Mutating a minibinder against a PadR-family protein

The target is the transcription regulator PadR N-terminal domain-containing protein from Pseudomonadota.

Target sequence: MPPATDKMPESRRTQMYKGVLELALMRLLQEGAQYGLKILDGLREEAGLELSEGTLYPLLHRLEKSGLIKSEWRHEAEASHPRKYYGLTAAGATELKAQGDIWLEMTERLNAFLKRGN

Starting binder sequence: DIEDLDKLEDKFFDLVEKHFDDGSEEVNRWYKIFSFITENSAPDEIIKLLKELIDLLAEAIEKQ

Modelled complex:
């Protein structure tokens, strides 16, 4: 069944993955600061999460306003212009560990529960 | 100026969040333009193009 085309509701998949997106994003940034389009590629390649720009950039903005990530403009060698890089802050690293520990325990228990009787 | 860029970005994000539904195709199109500007433009052009983008966004909001 295709995702809902109704203008209002988020798809079932997107709704269920809201917490996963934040966790996965912070986890990706734990490996190093990256710019937005590279983050999109990384989430797809490393976590199998395919996001649109319309999902990623508001998430980045909210995390930065919350102090969990920080951005800076960088000019990499070979680049014709600077790019905005996002990196995990110390507060972000603490939050990543806290959320990650809860997520791993929660999903282990929930998976066992959901598989009962199969 | 870096502070000017941050202000323009904050204004763009605030306008989109306030006036459009999260996850809509229209929001995706606005952020595609935003990302194209910020990922592919020279520093002086980024400020100029973001101002123009915000003007277009404000016009679109008024037409709602």
């Amino acid at each position: 069944m295709p995702p809902a085309t109704d203008k209002m509701p988020e798809s079932r998949r997107t709704q269920m993955y809201k917490g996963v997106l934040e966790l996965a994003l912070m986890r990706l940034l734990q490996e190093g600061a990256q710019y937005g389009l590279k983050i999109l590629d990384g989430l797809r390649e490393e976590a199998g999460l395919e996001l649109s720009e319309g999902t990623l950039y508001p998430l980045l903005h909210r995390l930065e306003k919350s102090g969990l990530i920080k951005s800076e403009w960088r000019h990499e060698a070979e680049a014709s212009h600077p790019r905005k890089y996002y990196g995990l802050t110390a507060a972000g690293a603490t939050e990543l560990k806290a959320q990650g520990d809860i997520w791993l325990e929660m999903t282990e228990r929930l998976n066992a529960f959901l598989k009962r009787g199969n | 100026d870096i502070e000017d860029l941050d202000k323009l970005e904050d204004k763009f994000f605030d306008l989109v969040e306030k006036h459009f539904d999260d996850g809509s195709e229209e929001v995706n199109r606005w952020y595609k333009i935003f990302s194209f500007i910020t990922e592919n433009s020279a520093p002086d052009e980024i400020i100029k193009l973001l101002k123009e983008l915000i003007d277009l966004l404000a016009e679109a909001i008024e037409k709602q």

Every structure and change in binding described here is computed rather than measured.

Problem 1. In the starting binder, K32 on helix 2 forms a salt bridge with target E53, and loop residue S41 grazes target H81. Could you say whether K32L with S41P is a favourable change?

Solution. No, it is predicted to be unfavourable. L32 still rests against target E53 but cannot pair with its charge. Binder A42 gains a backbone hydrogen bond to target H81, while binder E39 loses its salt bridge to target R83. Lost charge pairing may be the cost, though neither mutation is tested alone. The starting binder remains the parent sequence, the best design so far, on which each step builds.

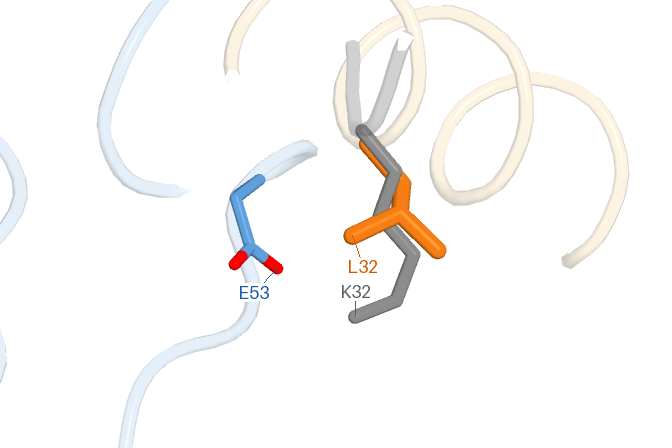
K32L beside target E53, with the old side chain gray, the new one orange and the target's residues blue. In every panel, a dashed line is a polar contact in that particular model; the text counts only contacts that most of the models share.

Problem 2. Binder E39, on helix 2, touches target L37, hydrogen-bonds to Y57, makes a backbone hydrogen bond with H81 and pairs with R83. Does E39A strengthen binding?

Solution. No, predicted binding gets weaker. No reliable bound structure emerges, but alanine's methyl group presumably cannot replace the polar contacts of glutamate.

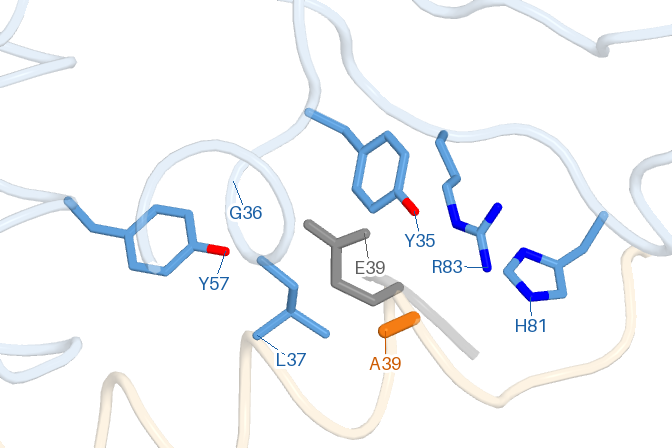
E39A among target L37, Y57, H81 and R83.

Problem 3. Binder N28, on helix 2, hydrogen-bonds to target S52. Does N28E sacrifice binding strength?

Solution. No, predicted strength improves greatly. E28 keeps the bond to target S52 and adds one to the backbone of G54, while binder S35 gains a hydrogen bond to target Y57. The longer side chain's reach seems to outweigh having the like charge of target E53 nearby. N28E joins the parent sequence.

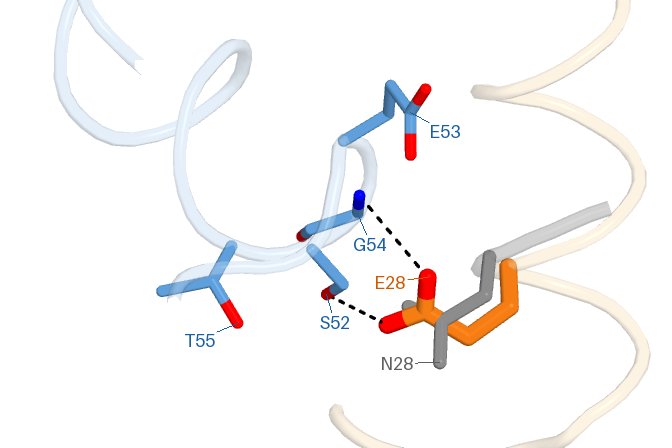
N28E beside target S52, E53, G54 and T55.

Problem 4. Binder loop residue N40 only brushes target H81. Suppose N40Y is introduced. What happens to binding?

Solution. It is predicted to weaken. Y40 lies against target L37, but binder S35 loses its hydrogen bond to target Y57. Making room for the ring may disturb the neighbouring contacts.

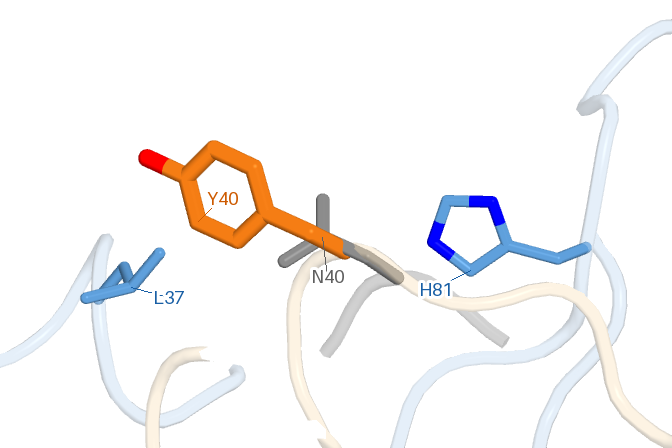
N40Y with target L37 and H81.

Problem 5. In the parent sequence, E39 contacts target L37, Y57, H81 and R83 and also hydrogen-bonds to the backbone of G36. Characterise the outcome of E39V.

Solution. Predicted binding is severely impaired. V39 nestles against target Y35 and L37 but makes none of glutamate's polar contacts. Hydrophobic contact appears to be a poor substitute at this site.

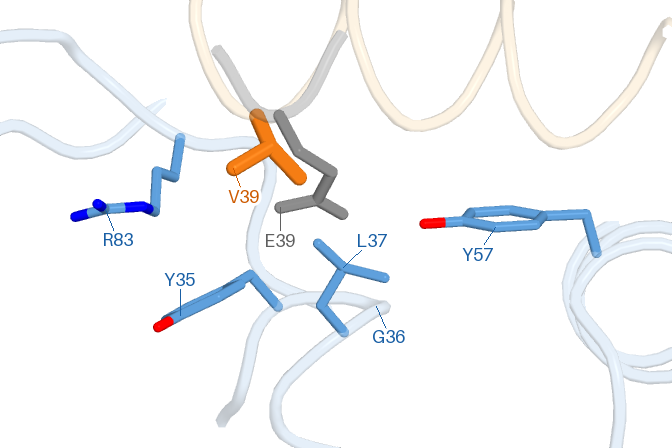
E39V among target Y35, G36, L37, Y57 and R83.

Problem 6. Binder E28 hydrogen-bonds to target S52 and the G54 backbone, close to E53. Assuming E28R is built, does it beat the parent sequence?

Solution. Probably not; it is predicted to fall short. R28 leans on target S52 without either hydrogen bond. A positive charge might look attractive near target E53, but no salt bridge appears, and the site seems to prefer a hydrogen-bond acceptor.

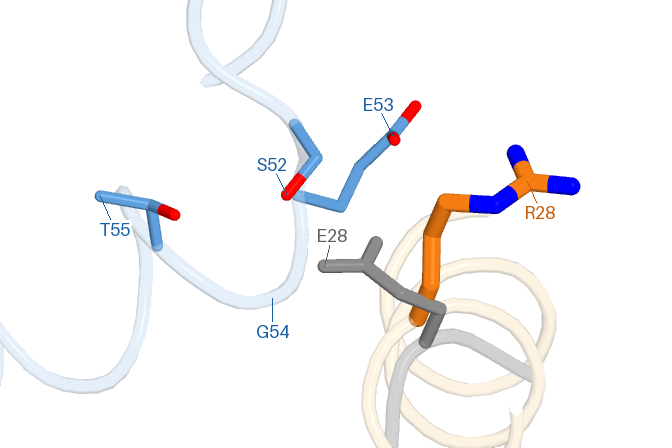
E28R beside target S52, E53, G54 and T55.

Problem 7. Binder D10, on helix 1, hydrogen-bonds to target H61 and forms a salt bridge with K65. Could you say whether D10Q is favourable?

Solution. No, the prediction is unfavourable. Q10 keeps the bond to target H61, but its neutral amide gives up the salt bridge. That loss, with no new contact to offset it, probably explains the result.

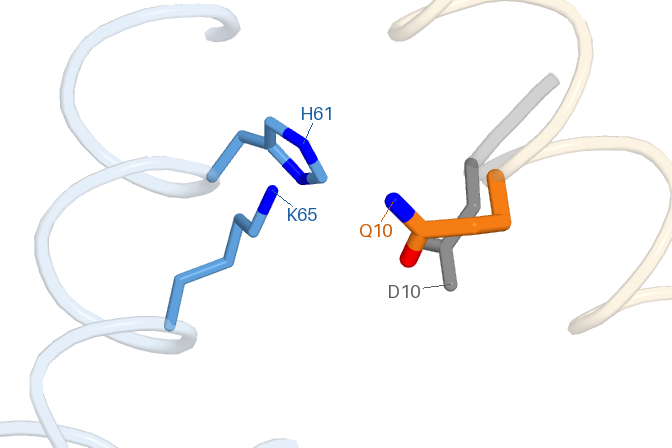
D10Q with target H61 and K65.

Problem 8. Binder E28 reaches both target S52 and the G54 backbone. Does E28D strengthen binding?

Solution. No, modelled binding gets weaker. D28 bonds only to target S52. Aspartate has the same charge but is one methylene shorter, which suggests that length matters here.

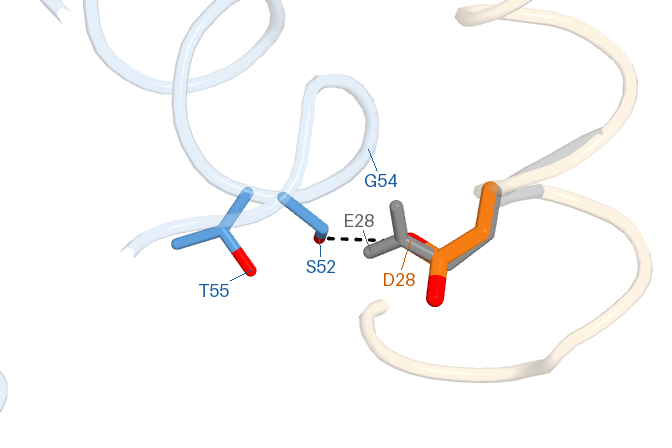
E28D near target S52, G54 and T55, with the old binder laid onto the new pose.

Problem 9. Binder E39 pairs with target R83 and contacts G36, L37, Y57 and H81. Does E39N sacrifice binding strength?

Solution. Yes, predicted strength is sacrificed. N39 retains the contacts with target L37, Y57 and H81 but loses those with G36 and R83, probably because it is shorter and uncharged.

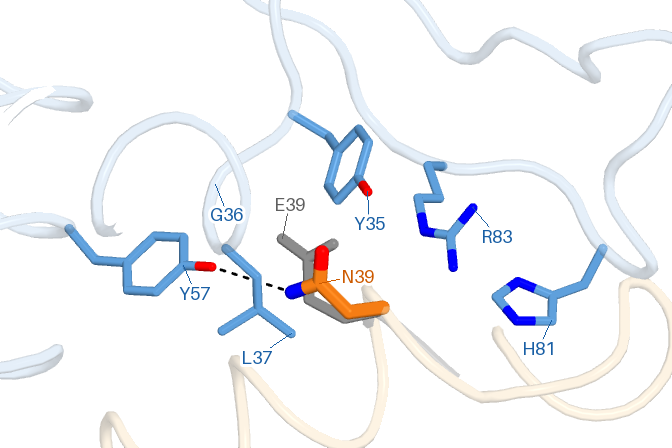
E39N among target G36, L37, Y57, H81 and R83.

Problem 10. The polar partners of binder E39 are target G36, Y57, H81 and R83. Suppose E39D is introduced. What happens to binding?

Solution. It is predicted to weaken sharply. D39 keeps only the contact with target L37 and the backbone bond with H81, and binder S35 also lets go of target Y57. A negative charge apparently does little without the length to reach its partners.

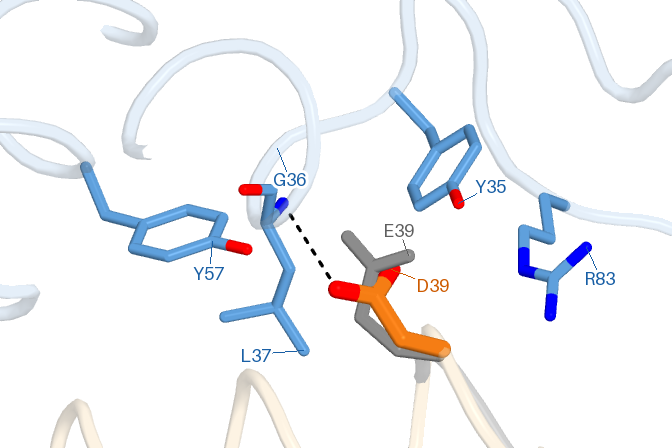
E39D among target G36, L37, Y57 and R83.

Problem 11. On helix 1, binder E9 forms a salt bridge with target K84, while binder D10 engages target H61 and K65. Characterise the outcome of E9V with D10S.

Solution. Predicted binding is essentially unchanged. V9 touches target K84 without charge pairing, and S10 has no lasting contact. Binder D6 and D14 now hydrogen-bond to target W73 and H61 respectively, and binder E17 pairs with target K65, which may compensate. Neither mutation is carried forward.

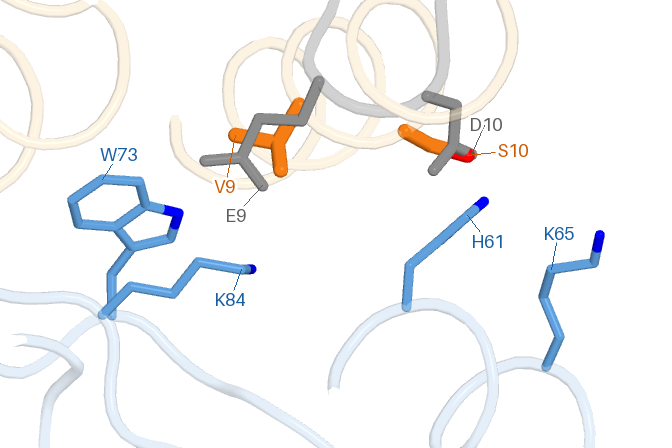
E9V and D10S with target H61, K65, W73 and K84.

Problem 12. Binder L5, on helix 1, rests on target W73, and binder S41 skims target H81 and P82. Assuming L5F with S41F is built, does it beat the parent sequence?

Solution. Probably not; they are predicted to be about even. F5 touches target K84 as well as W73, while F41 stays on the fringe. The extra bulk seems to add little, and the parent sequence stands.

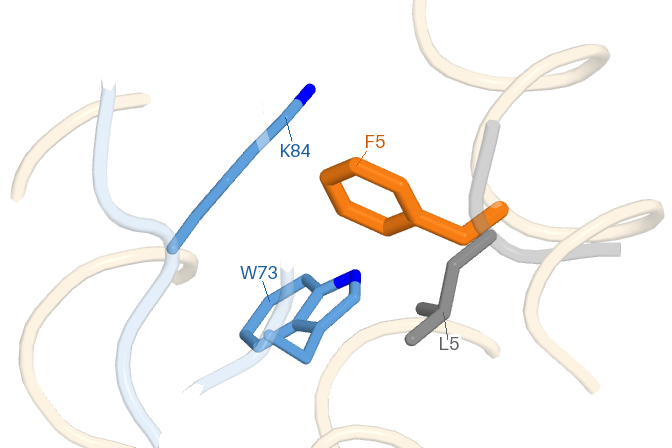
L5F with target W73 and K84.

Problem 13. Binder L5 touches target W73, and binder Y31, on helix 2, lies across target E53, G54, Y57 and P58. Could you say whether L5V with Y31A is favourable?

Solution. No, it is computed to be unfavourable. V5 still meets target W73, but A31 hardly reaches the surface, and binder K32 loses its salt bridge to target E53. Binder F13, D14 and V27 gain contacts with target P58, K65 and G54 respectively. The missing ring is a plausible cause, though this step cannot separate the mutations.

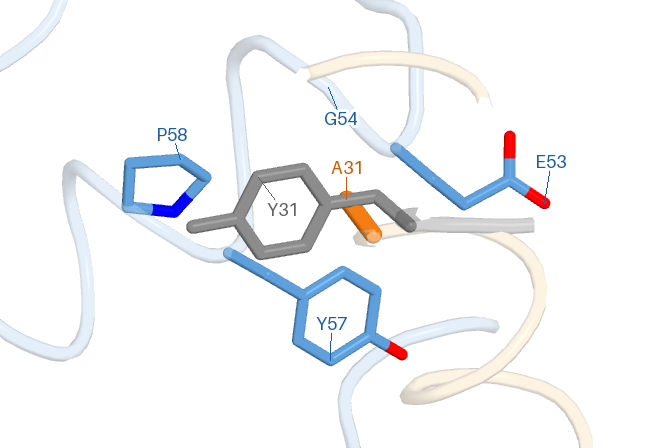
Y31A with target E53, G54, Y57 and P58.

Problem 14. Binder E28 holds target S52 and the G54 backbone through hydrogen bonds. Does E28G strengthen binding?

Solution. No, predicted binding gets much weaker. G28 merely grazes target G54, and the bond from binder S35 to target Y57 disappears. Besides removing the side chain, glycine may loosen helix 2.

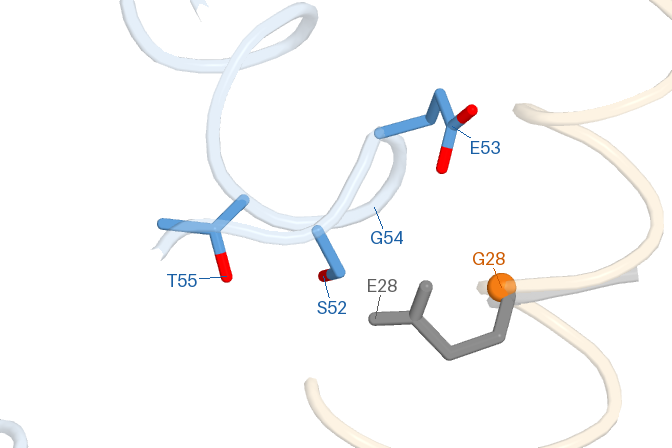
E28G beside target S52, E53, G54 and T55.

Problem 15. Binder Y31 covers target E53, G54, Y57 and P58. Does Y31A alone sacrifice binding strength?

Solution. Yes, modelled strength drops. A31 has only glancing contact with target E53 and G54. Binder F13 again picks up target P58, and binder K32 again loses its salt bridge. Y31A is thus costly by itself, probably because a methyl group cannot cover this broad patch.

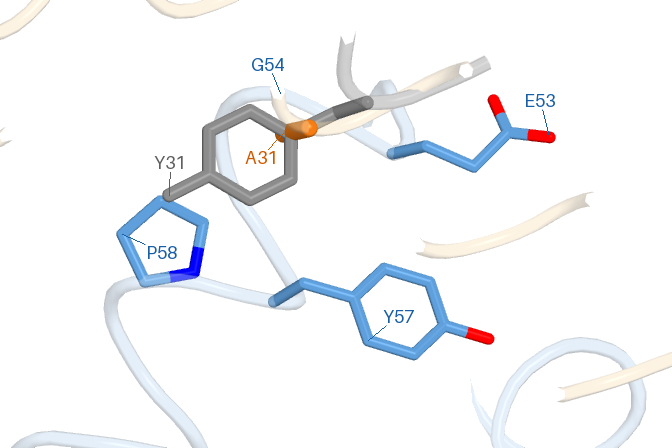
Y31A beside target E53, G54, Y57 and P58.

Problem 16. Binder E9 pairs with target K84. Binder S35, on helix 2, sits against target E53 and Y57 and hydrogen-bonds to the latter. Suppose E9L and S35D are introduced together. What happens to binding?

Solution. It is predicted to weaken greatly, leaving no dependable structure to inspect. Aspartate might crowd this spot or repel target E53, but the blame cannot be assigned to either mutation.

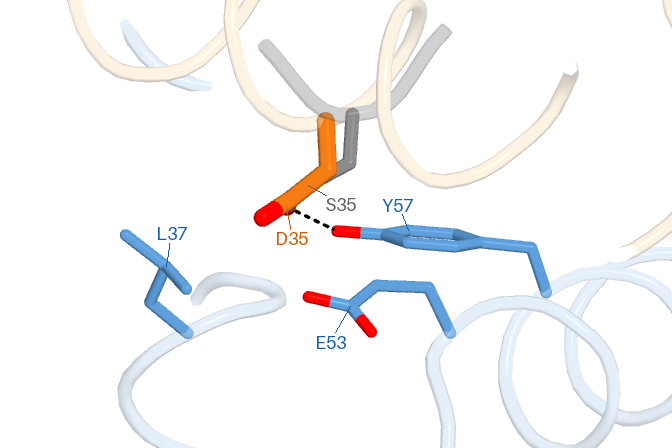
S35D with target L37, E53 and Y57.

Problem 17. Binder F13, on helix 1, presses against target Y57 and H61. Characterise the outcome of F13R.

Solution. Predicted binding is severely impaired. The binder cannot be placed with confidence, so its new contacts are unknown. A flexible, charged side chain is probably a poor replacement for a ring set against other rings.

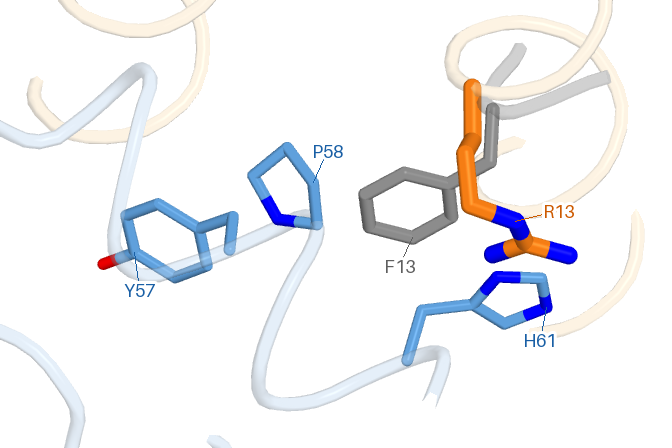
F13R with target Y57, P58 and H61.

Problem 18. On helix 1, binder I2 touches target W73, and binder E9 pairs with target K84. Assuming I2Y with E9Y is built, does it beat the parent sequence?

Solution. Most likely, yes; predicted binding improves. Both tyrosines meet target W73, with Y2 also reaching target P82 and Y9 lying against target K84. Binder D6 and D14 gain hydrogen bonds to target W73 and H61 respectively, and binder S41 gains a backbone bond with target H81. Broader aromatic contact may outweigh the lost salt bridge, though neither mutation can be credited alone. Both join the parent sequence.

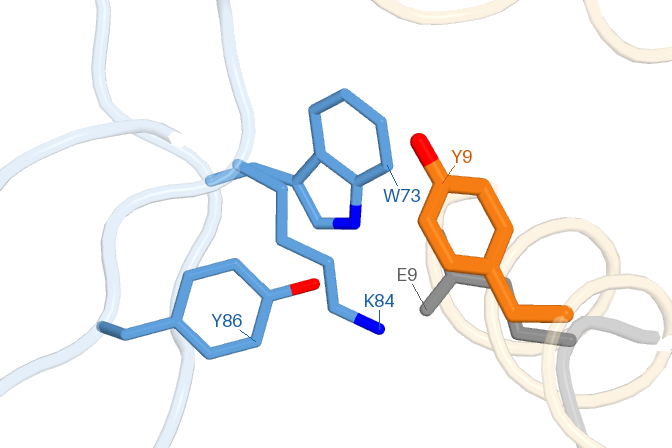
E9Y with target W73, K84 and Y86.

Problem 19. In the new parent sequence, N40 still only brushes target H81. Could you say whether N40Y is favourable here?

Solution. No, it is again predicted to be unfavourable. Y40 meets target L37, binder E17 pairs with target K65, and binder P43 shifts from target P82 to S80 and H81. However, binder S35 and E39 lose their hydrogen bonds to target Y57 and G36 respectively. As in step 4, the ring seems to disrupt more than it adds.

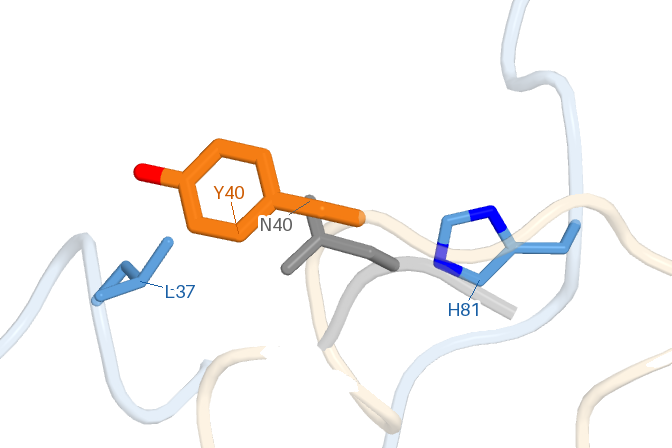
N40Y beside target L37 and H81.

The best design carries I2Y, E9Y and N28E and is predicted, with a confidently modelled interface, to bind far better than the starting binder.

Final sequence: DYEDLDKLYDKFFDLVEKHFDDGSEEVERWYKIFSFITENSAPDEIIKLLKELIDLLAEAIEKQ

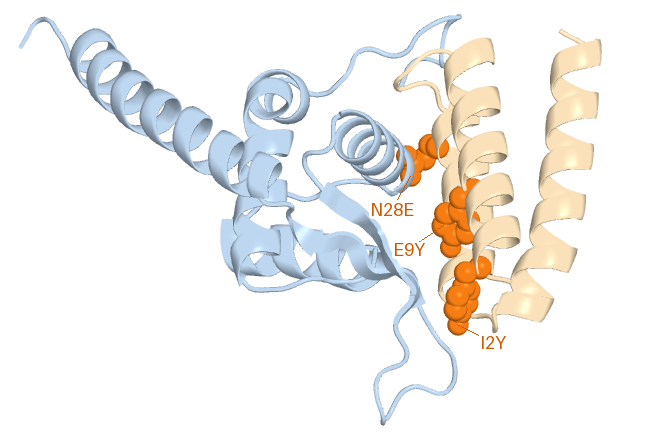
The final complex, with the target pale blue, the binder pale orange and the side chains that differ from the start as orange spheres.

Against this target, the predictions favour glutamate at binder positions 28 and 39. The first reaches target S52 and the G54 backbone, and the second links target G36, Y57 and R83. Every replacement tried does worse, even aspartate, so reach appears to matter along with charge. Around target Y57, the favoured design keeps the binder's aromatic F13, Y31 and F34 and its small, hydrogen-bonding S35, although F34 is untested and S35 is changed only in a pair. Around target W73, the predictions favour tyrosines together at binder positions 2 and 9, with a hydrophobic residue at 5.

They weigh against removing the rings at binder positions 13 and 31, placing tyrosine at 40, or giving up the salt bridge at 10 without compensation. An acid at 35 is also suspect. Throughout, added bulk is not expected to pay when it costs helix 2 its hydrogen bonds to the target.